Researcher: A loop phenylalanine, set between a proline and a histidine, stands out on our target, a ParE-like toxin domain-containing protein from Acidobacteriota. The binder is a nanobody, numbered sequentially along the chain rather than by an antibody scheme.

Target: MNRLRSFLTPGFRKLYGELPEHVQRQADEKYRLFRENPFHPPLEFQTKGKVWTVAIGRSYRAIARRIDDELHWVWTGSHEAYNSILKRFK

Starting nanobody: QVQLQESGGGLVQAGGSLRLSCAASAASGTIDLLGWYRQAPGKERAAAAAAWKDGATWAADSVKGRFTISRDNAKNTVYLQMNSLKPEDTAVYYCAAKLDDPSGRVYWGQGTQVTVSS

Structure prediction before any mutation:
């Protein structure tokens, strides 16, 4: 059974709760599309080694660590914070 | 920008097997996700299976257990092994690719016909 699964870390849940409500809804929709079909055109994700990143609207990002067939979502926040944080998870 | 060349389609009796291949190339960038859609007569295209460059795979529930995707990164080629074929698997199978970039753009091959006779 080859299925990529997502898990939300406690740190991610805290940061997600701090996002504006409309950004939370955008993140929820992106996750639903990803589970349905990873090719969906509105999905804007990149993989950089064991780190997966996705855009949430214009101004926000989320980061997951890839471990085997699992994605562990570890961070979300503003695009401005994203560049410095990404180094930590590579 | 991305070129996709499918092969391996054809006519097969129910219960049989086929193996599709898709050789991919990109002028720049890295192909992150490579896989297959299919479009049956009168239906919309639906994703069937996909493989990421890092070895993760995904498959639609309708083909799990019967179709196996594999990927050879050195050749930039993805293979779809289709076993226990049924007439409802009759479709045009399209190779699809996404680059490792933020655009989310999907590139498509021309498609290869798979016909499963009863």

Modeller: Every structure and binding effect here is predicted by computation, and none is measured. Each round is compared with the template, the best design so far. At first that is the starting nanobody, which has no reliable placement on the target.

Researcher: What does p.Ala50Arg/p.Asp54Asn in CDR2 do?

Modeller: Predicted affinity decreases. The pair adds a positive charge and removes a negative one, but neither design docks convincingly, so contacts cannot explain the result.

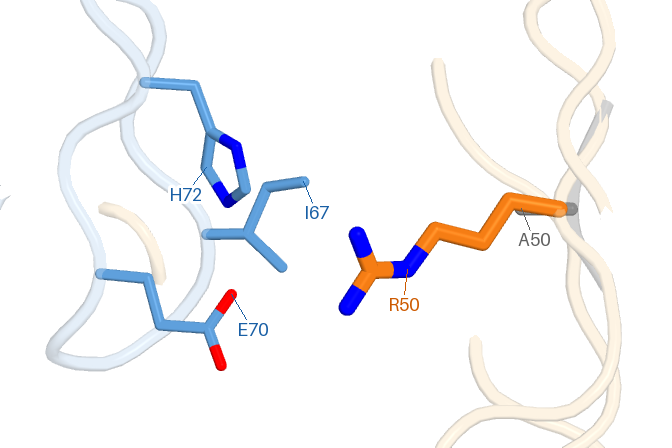
The p.Ala50Arg site, with the old binder laid onto the new pose, shows the old side chain in gray, the new in orange and target Ile67, Glu70 and His72 in blue. Each close-up shows one of several predicted models, with close polar atoms joined by dashes; only those that persist from model to model count as bonds in the text.

Researcher: And p.Trp58Phe, also in CDR2?

Modeller: It is predicted to weaken binding. The aromatic side chain shrinks, but the pose is uncertain before and after, so the cause stays open.

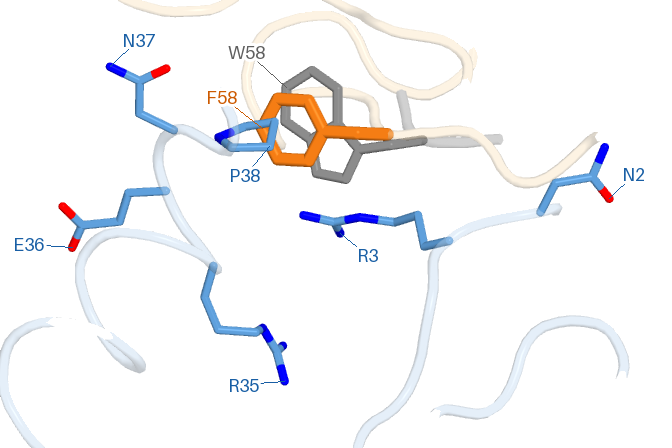
The p.Trp58Phe site with target Arg35, Glu36, Asn37 and Pro38.

Researcher: What about p.Asp101Val/p.Pro102Leu in CDR3?

Modeller: The modelled interface improves, and a credible pose appears. Binder Leu102 rests against target Phe45, Gln46, Thr53 and Arg61, while Val101 only grazes Phe45 and Gln46. Leucine plausibly supplies a hydrophobic anchor, but removing a charge or a rigid proline could also matter, so neither mutation gets sole credit. Both enter the template.

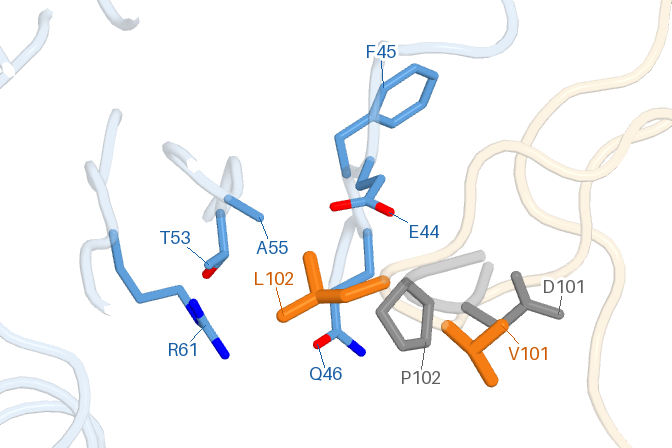
The p.Asp101Val/p.Pro102Leu pair with target Phe45, Gln46, Thr53 and Arg61.

Researcher: How does the neighbouring p.Asp100Asn fare?

Modeller: Predicted affinity rises sharply, and the mutation is kept. Like the aspartate, Asn100 hydrogen-bonds to the backbone of target Thr47, and its own backbone now bonds to target Gln46. Binder Asp32 loses its bond to the Thr47 backbone. A neutral amide may suit this strand because it costs less to withdraw from water than a carboxylate.

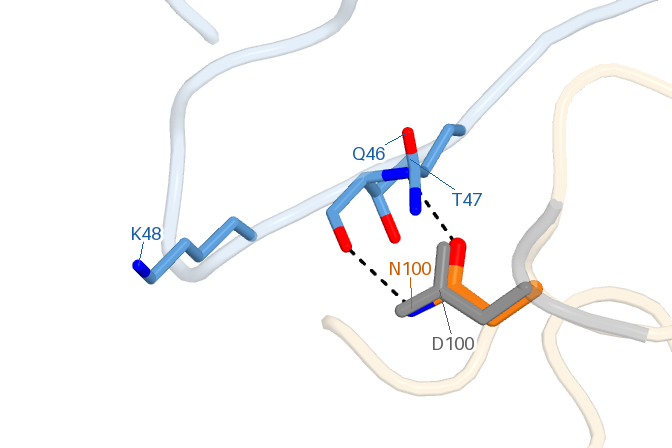
The p.Asp100Asn site with target Gln46, Thr47 and Lys48.

Researcher: What happens with p.Ala97Asn, earlier in CDR3?

Modeller: Predicted affinity falls. Either residue only brushes target Phe39, and binder Ala56 even gains contact with target Trp52. The contacts do not account for the loss, and alanine stays.

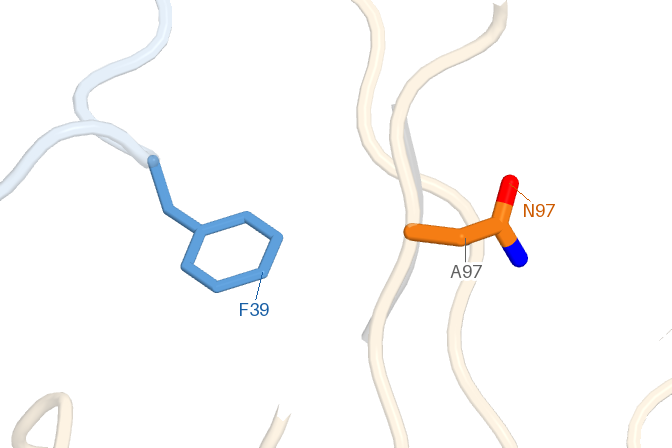
The p.Ala97Asn site with target Phe39.

Researcher: And p.Gly55Arg in CDR2?

Modeller: The modelled interface deteriorates badly. Gly55 lies at the fringe of target Arg66, and with arginine there the nanobody has no dependable pose. Crowding, charge repulsion or the loss of glycine's backbone freedom could be responsible.

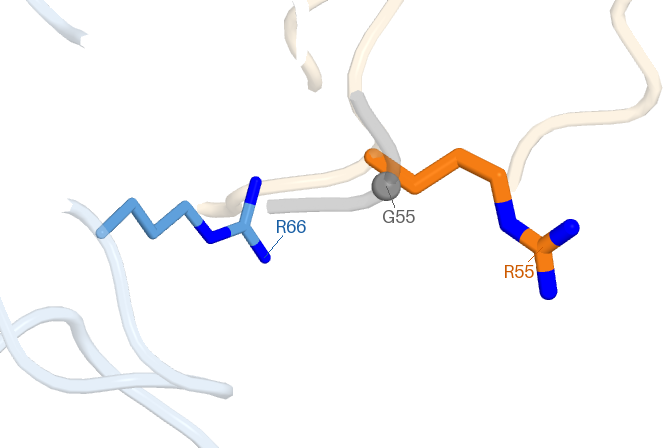
The p.Gly55Arg site with target Arg66.

Researcher: What does p.Asp32Asn in CDR1 bring?

Modeller: It is predicted to strengthen binding, and it joins the template. Asn32 retains a hydrogen bond to target Thr47, though the aspartate's packing there is gone, as is binder Lys98's against target Phe45. Those losses do not explain a gain. Perhaps, as at binder position 100, an uncharged partner suits Thr47 better.

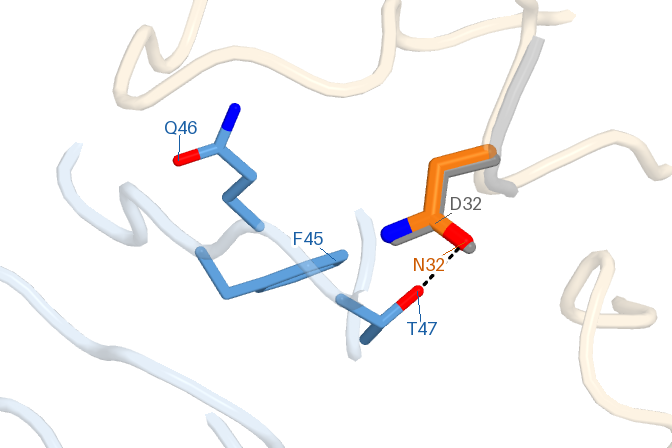
The p.Asp32Asn site with target Phe45, Gln46 and Thr47.

Researcher: How about p.Lys98Arg in CDR3?

Modeller: Predicted affinity decreases. Lys98 lies against target Phe39 and hydrogen-bonds to the backbone of Phe39, His40 and Leu43. Arginine bonds to the backbone of target Pro38 and Leu43 and leans on Phe39 and Phe45. Binder Leu102 gains contact with target Glu44, but the binder loses Asn32's bond to Thr47, Asp54's backbone bond to Lys50 and Ala56's contact with Arg66. Lysine's compact charged tip seems to fit this loop better than a broad guanidinium group.

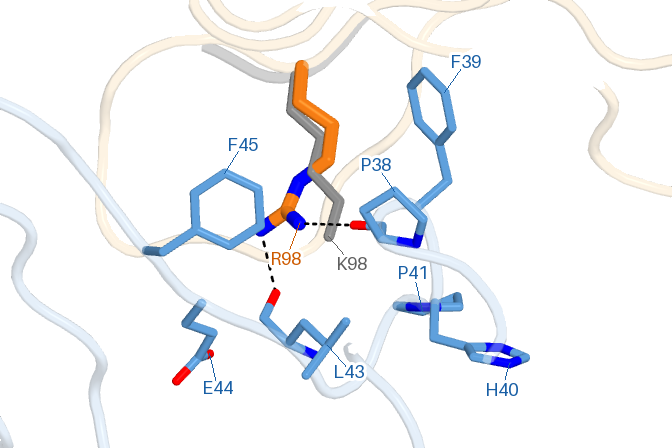
The p.Lys98Arg site with target Pro38, Phe39, His40, Leu43 and Phe45.

Researcher: What follows from p.Ala56Glu in CDR2?

Modeller: A steep fall in predicted affinity. Ala56 nestles against target Leu4 and Arg66, whereas the glutamate variant cannot be placed with confidence. A nearby arginine does not guarantee a salt bridge, and there may be room only for a small side chain.

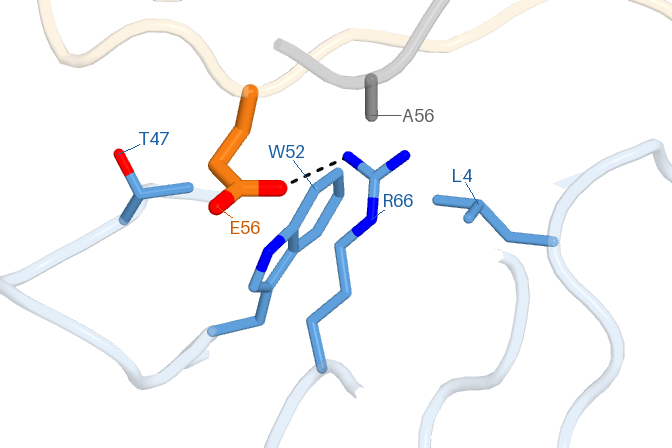
The p.Ala56Glu site with target Leu4, Thr47, Trp52 and Arg66.

Researcher: And p.Asn100Thr in CDR3?

Modeller: It is predicted to weaken binding greatly. Asn100 lies against target Gln46, bonds to it through its own backbone, and bonds to the backbone of Thr47. With threonine, the pose becomes uncertain. Neutrality alone appears insufficient, and the shorter, branched side chain probably cannot match the amide's reach.

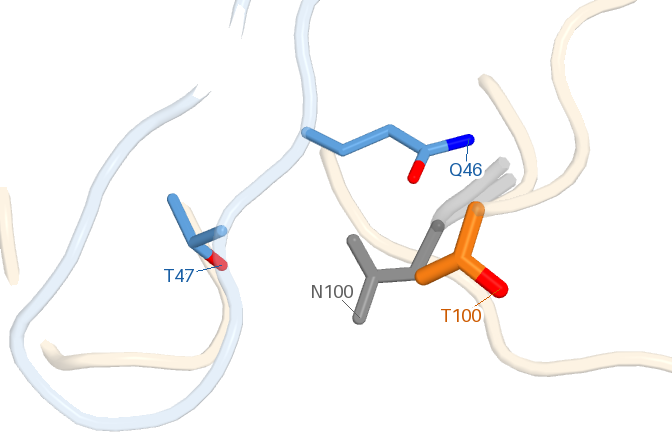
The p.Asn100Thr site with target Gln46 and Thr47.

Researcher: What does p.Leu102Thr do in the same loop?

Modeller: The modelled interface deteriorates. Leucine spans target Phe45, Gln46, Thr53 and Arg61, while threonine holds only Gln46. Binder Ala56 also slips off target Arg66. A smaller, more polar residue likely leaves this patch poorly covered.

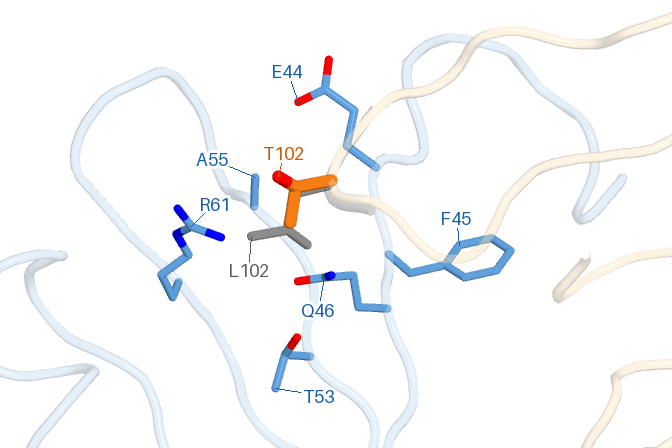
The p.Leu102Thr site with target Phe45, Gln46, Thr53 and Arg61.

Researcher: How does p.Leu33Ala/p.Asp54Ser, across CDR1 and CDR2, turn out?

Modeller: Predicted affinity decreases sharply. Leu33 covers target Pro38, Phe39 and Phe45, but alanine scarcely reaches Phe39. Asp54 forms a salt bridge with target Arg66, hydrogen-bonds to target Trp52, lies against both, and bonds through its backbone to Lys50 and Arg66. Serine merely skims target Gly49.

The binder also loses framework Tyr37's bond to target Asn37, its own Trp52's contact with target Phe34, and Ala56's with Arg66. Both mutated sites give up contacts, so the blame cannot be apportioned.

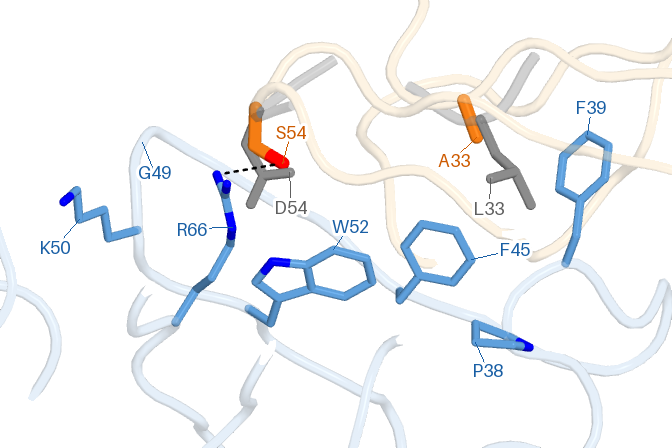
The p.Leu33Ala/p.Asp54Ser pair with target Pro38, Phe39, Phe45, Trp52 and Arg66.

Researcher: What about p.Leu102Asp in CDR3?

Modeller: Predicted affinity falls a long way. Leucine's packing gives way to glancing contact with target Glu44, Gln46 and Arg61. Binder Asp61 gains a salt bridge to target Arg3, but target Arg66 loses Asp54's backbone bond and Ala56's contact, and binder Lys98 loses its bond to the Phe39 backbone. Together with threonine, this suggests that the position needs hydrophobic bulk, and a negative charge near Glu44 may add a penalty.

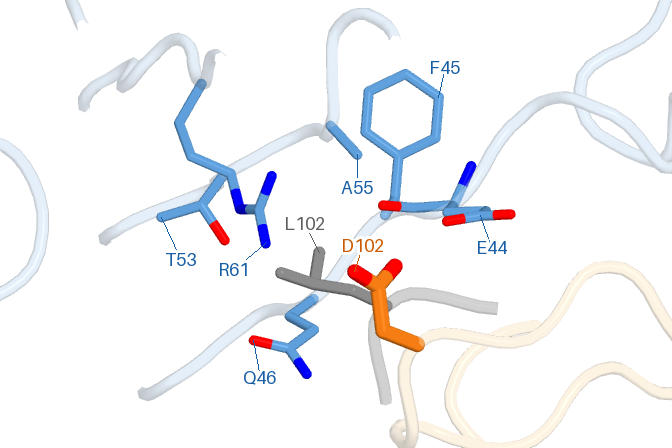
The p.Leu102Asp site with target Glu44, Phe45, Gln46 and Arg61.

Researcher: And p.Leu33Val in CDR1?

Modeller: The modelled interface deteriorates severely. Leucine sits against target Pro38, Phe39 and Phe45, while valine leaves no trustworthy pose. Both are hydrophobic, so leucine's length and shape are probably what this cluster of rings requires.

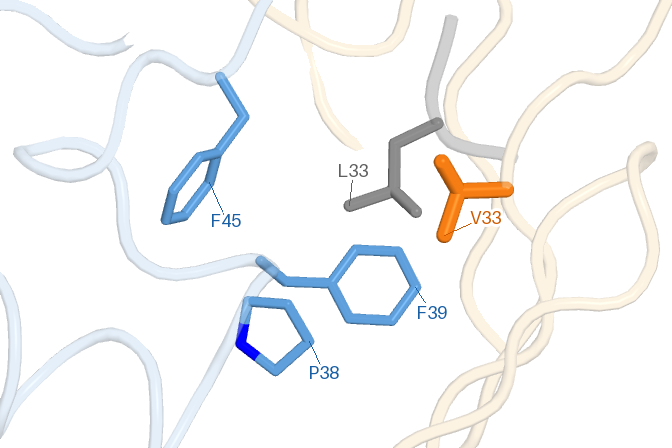
The p.Leu33Val site with target Pro38, Phe39 and Phe45.

Researcher: What comes of p.Asp54Gly/p.Gly55Leu in CDR2?

Modeller: The pair is predicted to weaken binding. Asp54's salt bridge and hydrogen bonds vanish, and both new residues only graze target Arg66, as Gly55 does in the template. Binder Ala56 loses Arg66, while Asn32 gains contact with target Phe45. Losing the aspartate's network is a plausible cause, though the leucine's effect cannot be separated from it.

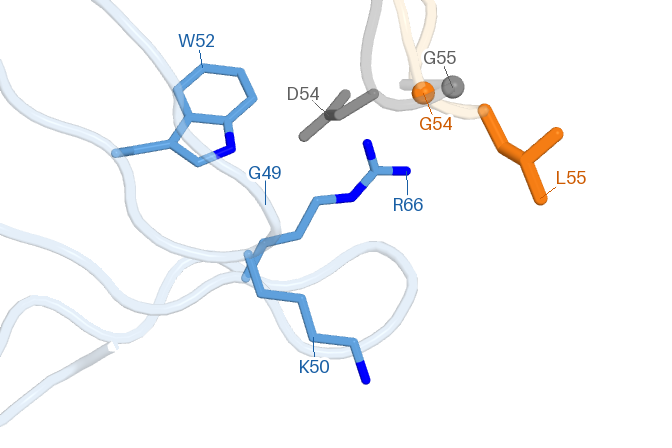
The p.Asp54Gly/p.Gly55Leu pair with target Gly49, Lys50, Trp52 and Arg66.

Researcher: What does p.Trp58Phe do on the current template?

Modeller: Predicted affinity decreases markedly. Trp58 in CDR2 lies over target Asn37 and Pro38, and with phenylalanine the docking becomes unreliable. The larger indole may be needed to cover that loop, consistent with the same mutation faring worse on the starting nanobody.

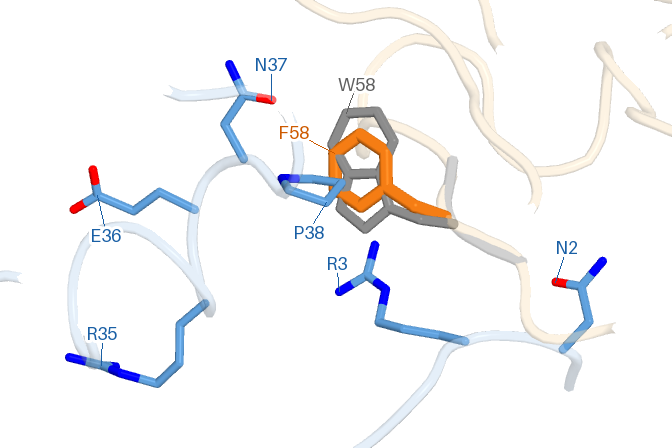
The p.Trp58Phe site with target Asn2, Arg3, Asn37 and Pro38.

Researcher: Which design comes out best overall?

Modeller: The one carrying p.Asp32Asn/p.Asp100Asn/p.Asp101Val/p.Pro102Leu. Its predicted affinity is far above that of the start, and its interface is modelled with confidence.

Final nanobody: QVQLQESGGGLVQAGGSLRLSCAASAASGTINLLGWYRQAPGKERAAAAAAWKDGATWAADSVKGRFTISRDNAKNTVYLQMNSLKPEDTAVYYCAAKLNVLSGRVYWGQGTQVTVSS

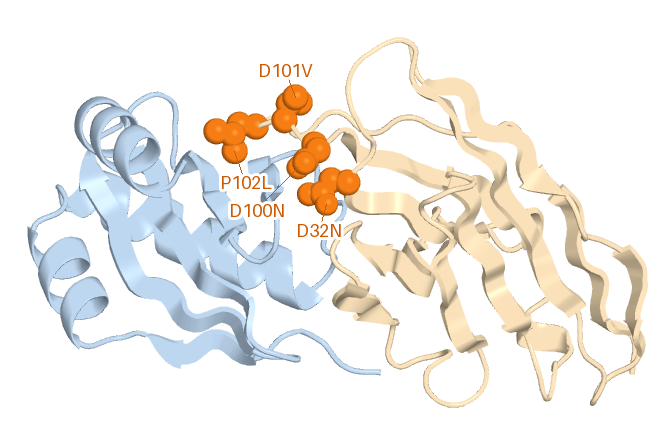
The whole final complex, with the target pale blue, the binder pale orange and side chains that differ from the start as orange spheres.

Researcher: So what does this target want from a binder?

Modeller: The predictions favor enclosing target Phe39, here with binder Leu33, Tyr37, Ala50, Ala96, Lys98 and Val106. Position 33 prefers leucine's reach, and position 98 a lysine that bonds to the loop's backbone. Beside them, binder Trp52 and Trp58 lay broad aromatic surfaces around target Pro38, though Trp52 is untested.

Along the target strand from Phe45 to Thr47, they favor neutral amides at binder positions 32 and 100 and a hydrophobic leucine at 102. Near target Trp52 and Arg66, they favor small residues at binder positions 55 and 56, and probably the salt-bridging Asp54, which is only ever mutated alongside another residue.

They disfavor shrinking binder Leu33 or Trp58, long charged side chains at 55 or 56, asparagine at 97, arginine at 98, threonine at 100, and small polar or acidic residues at 102.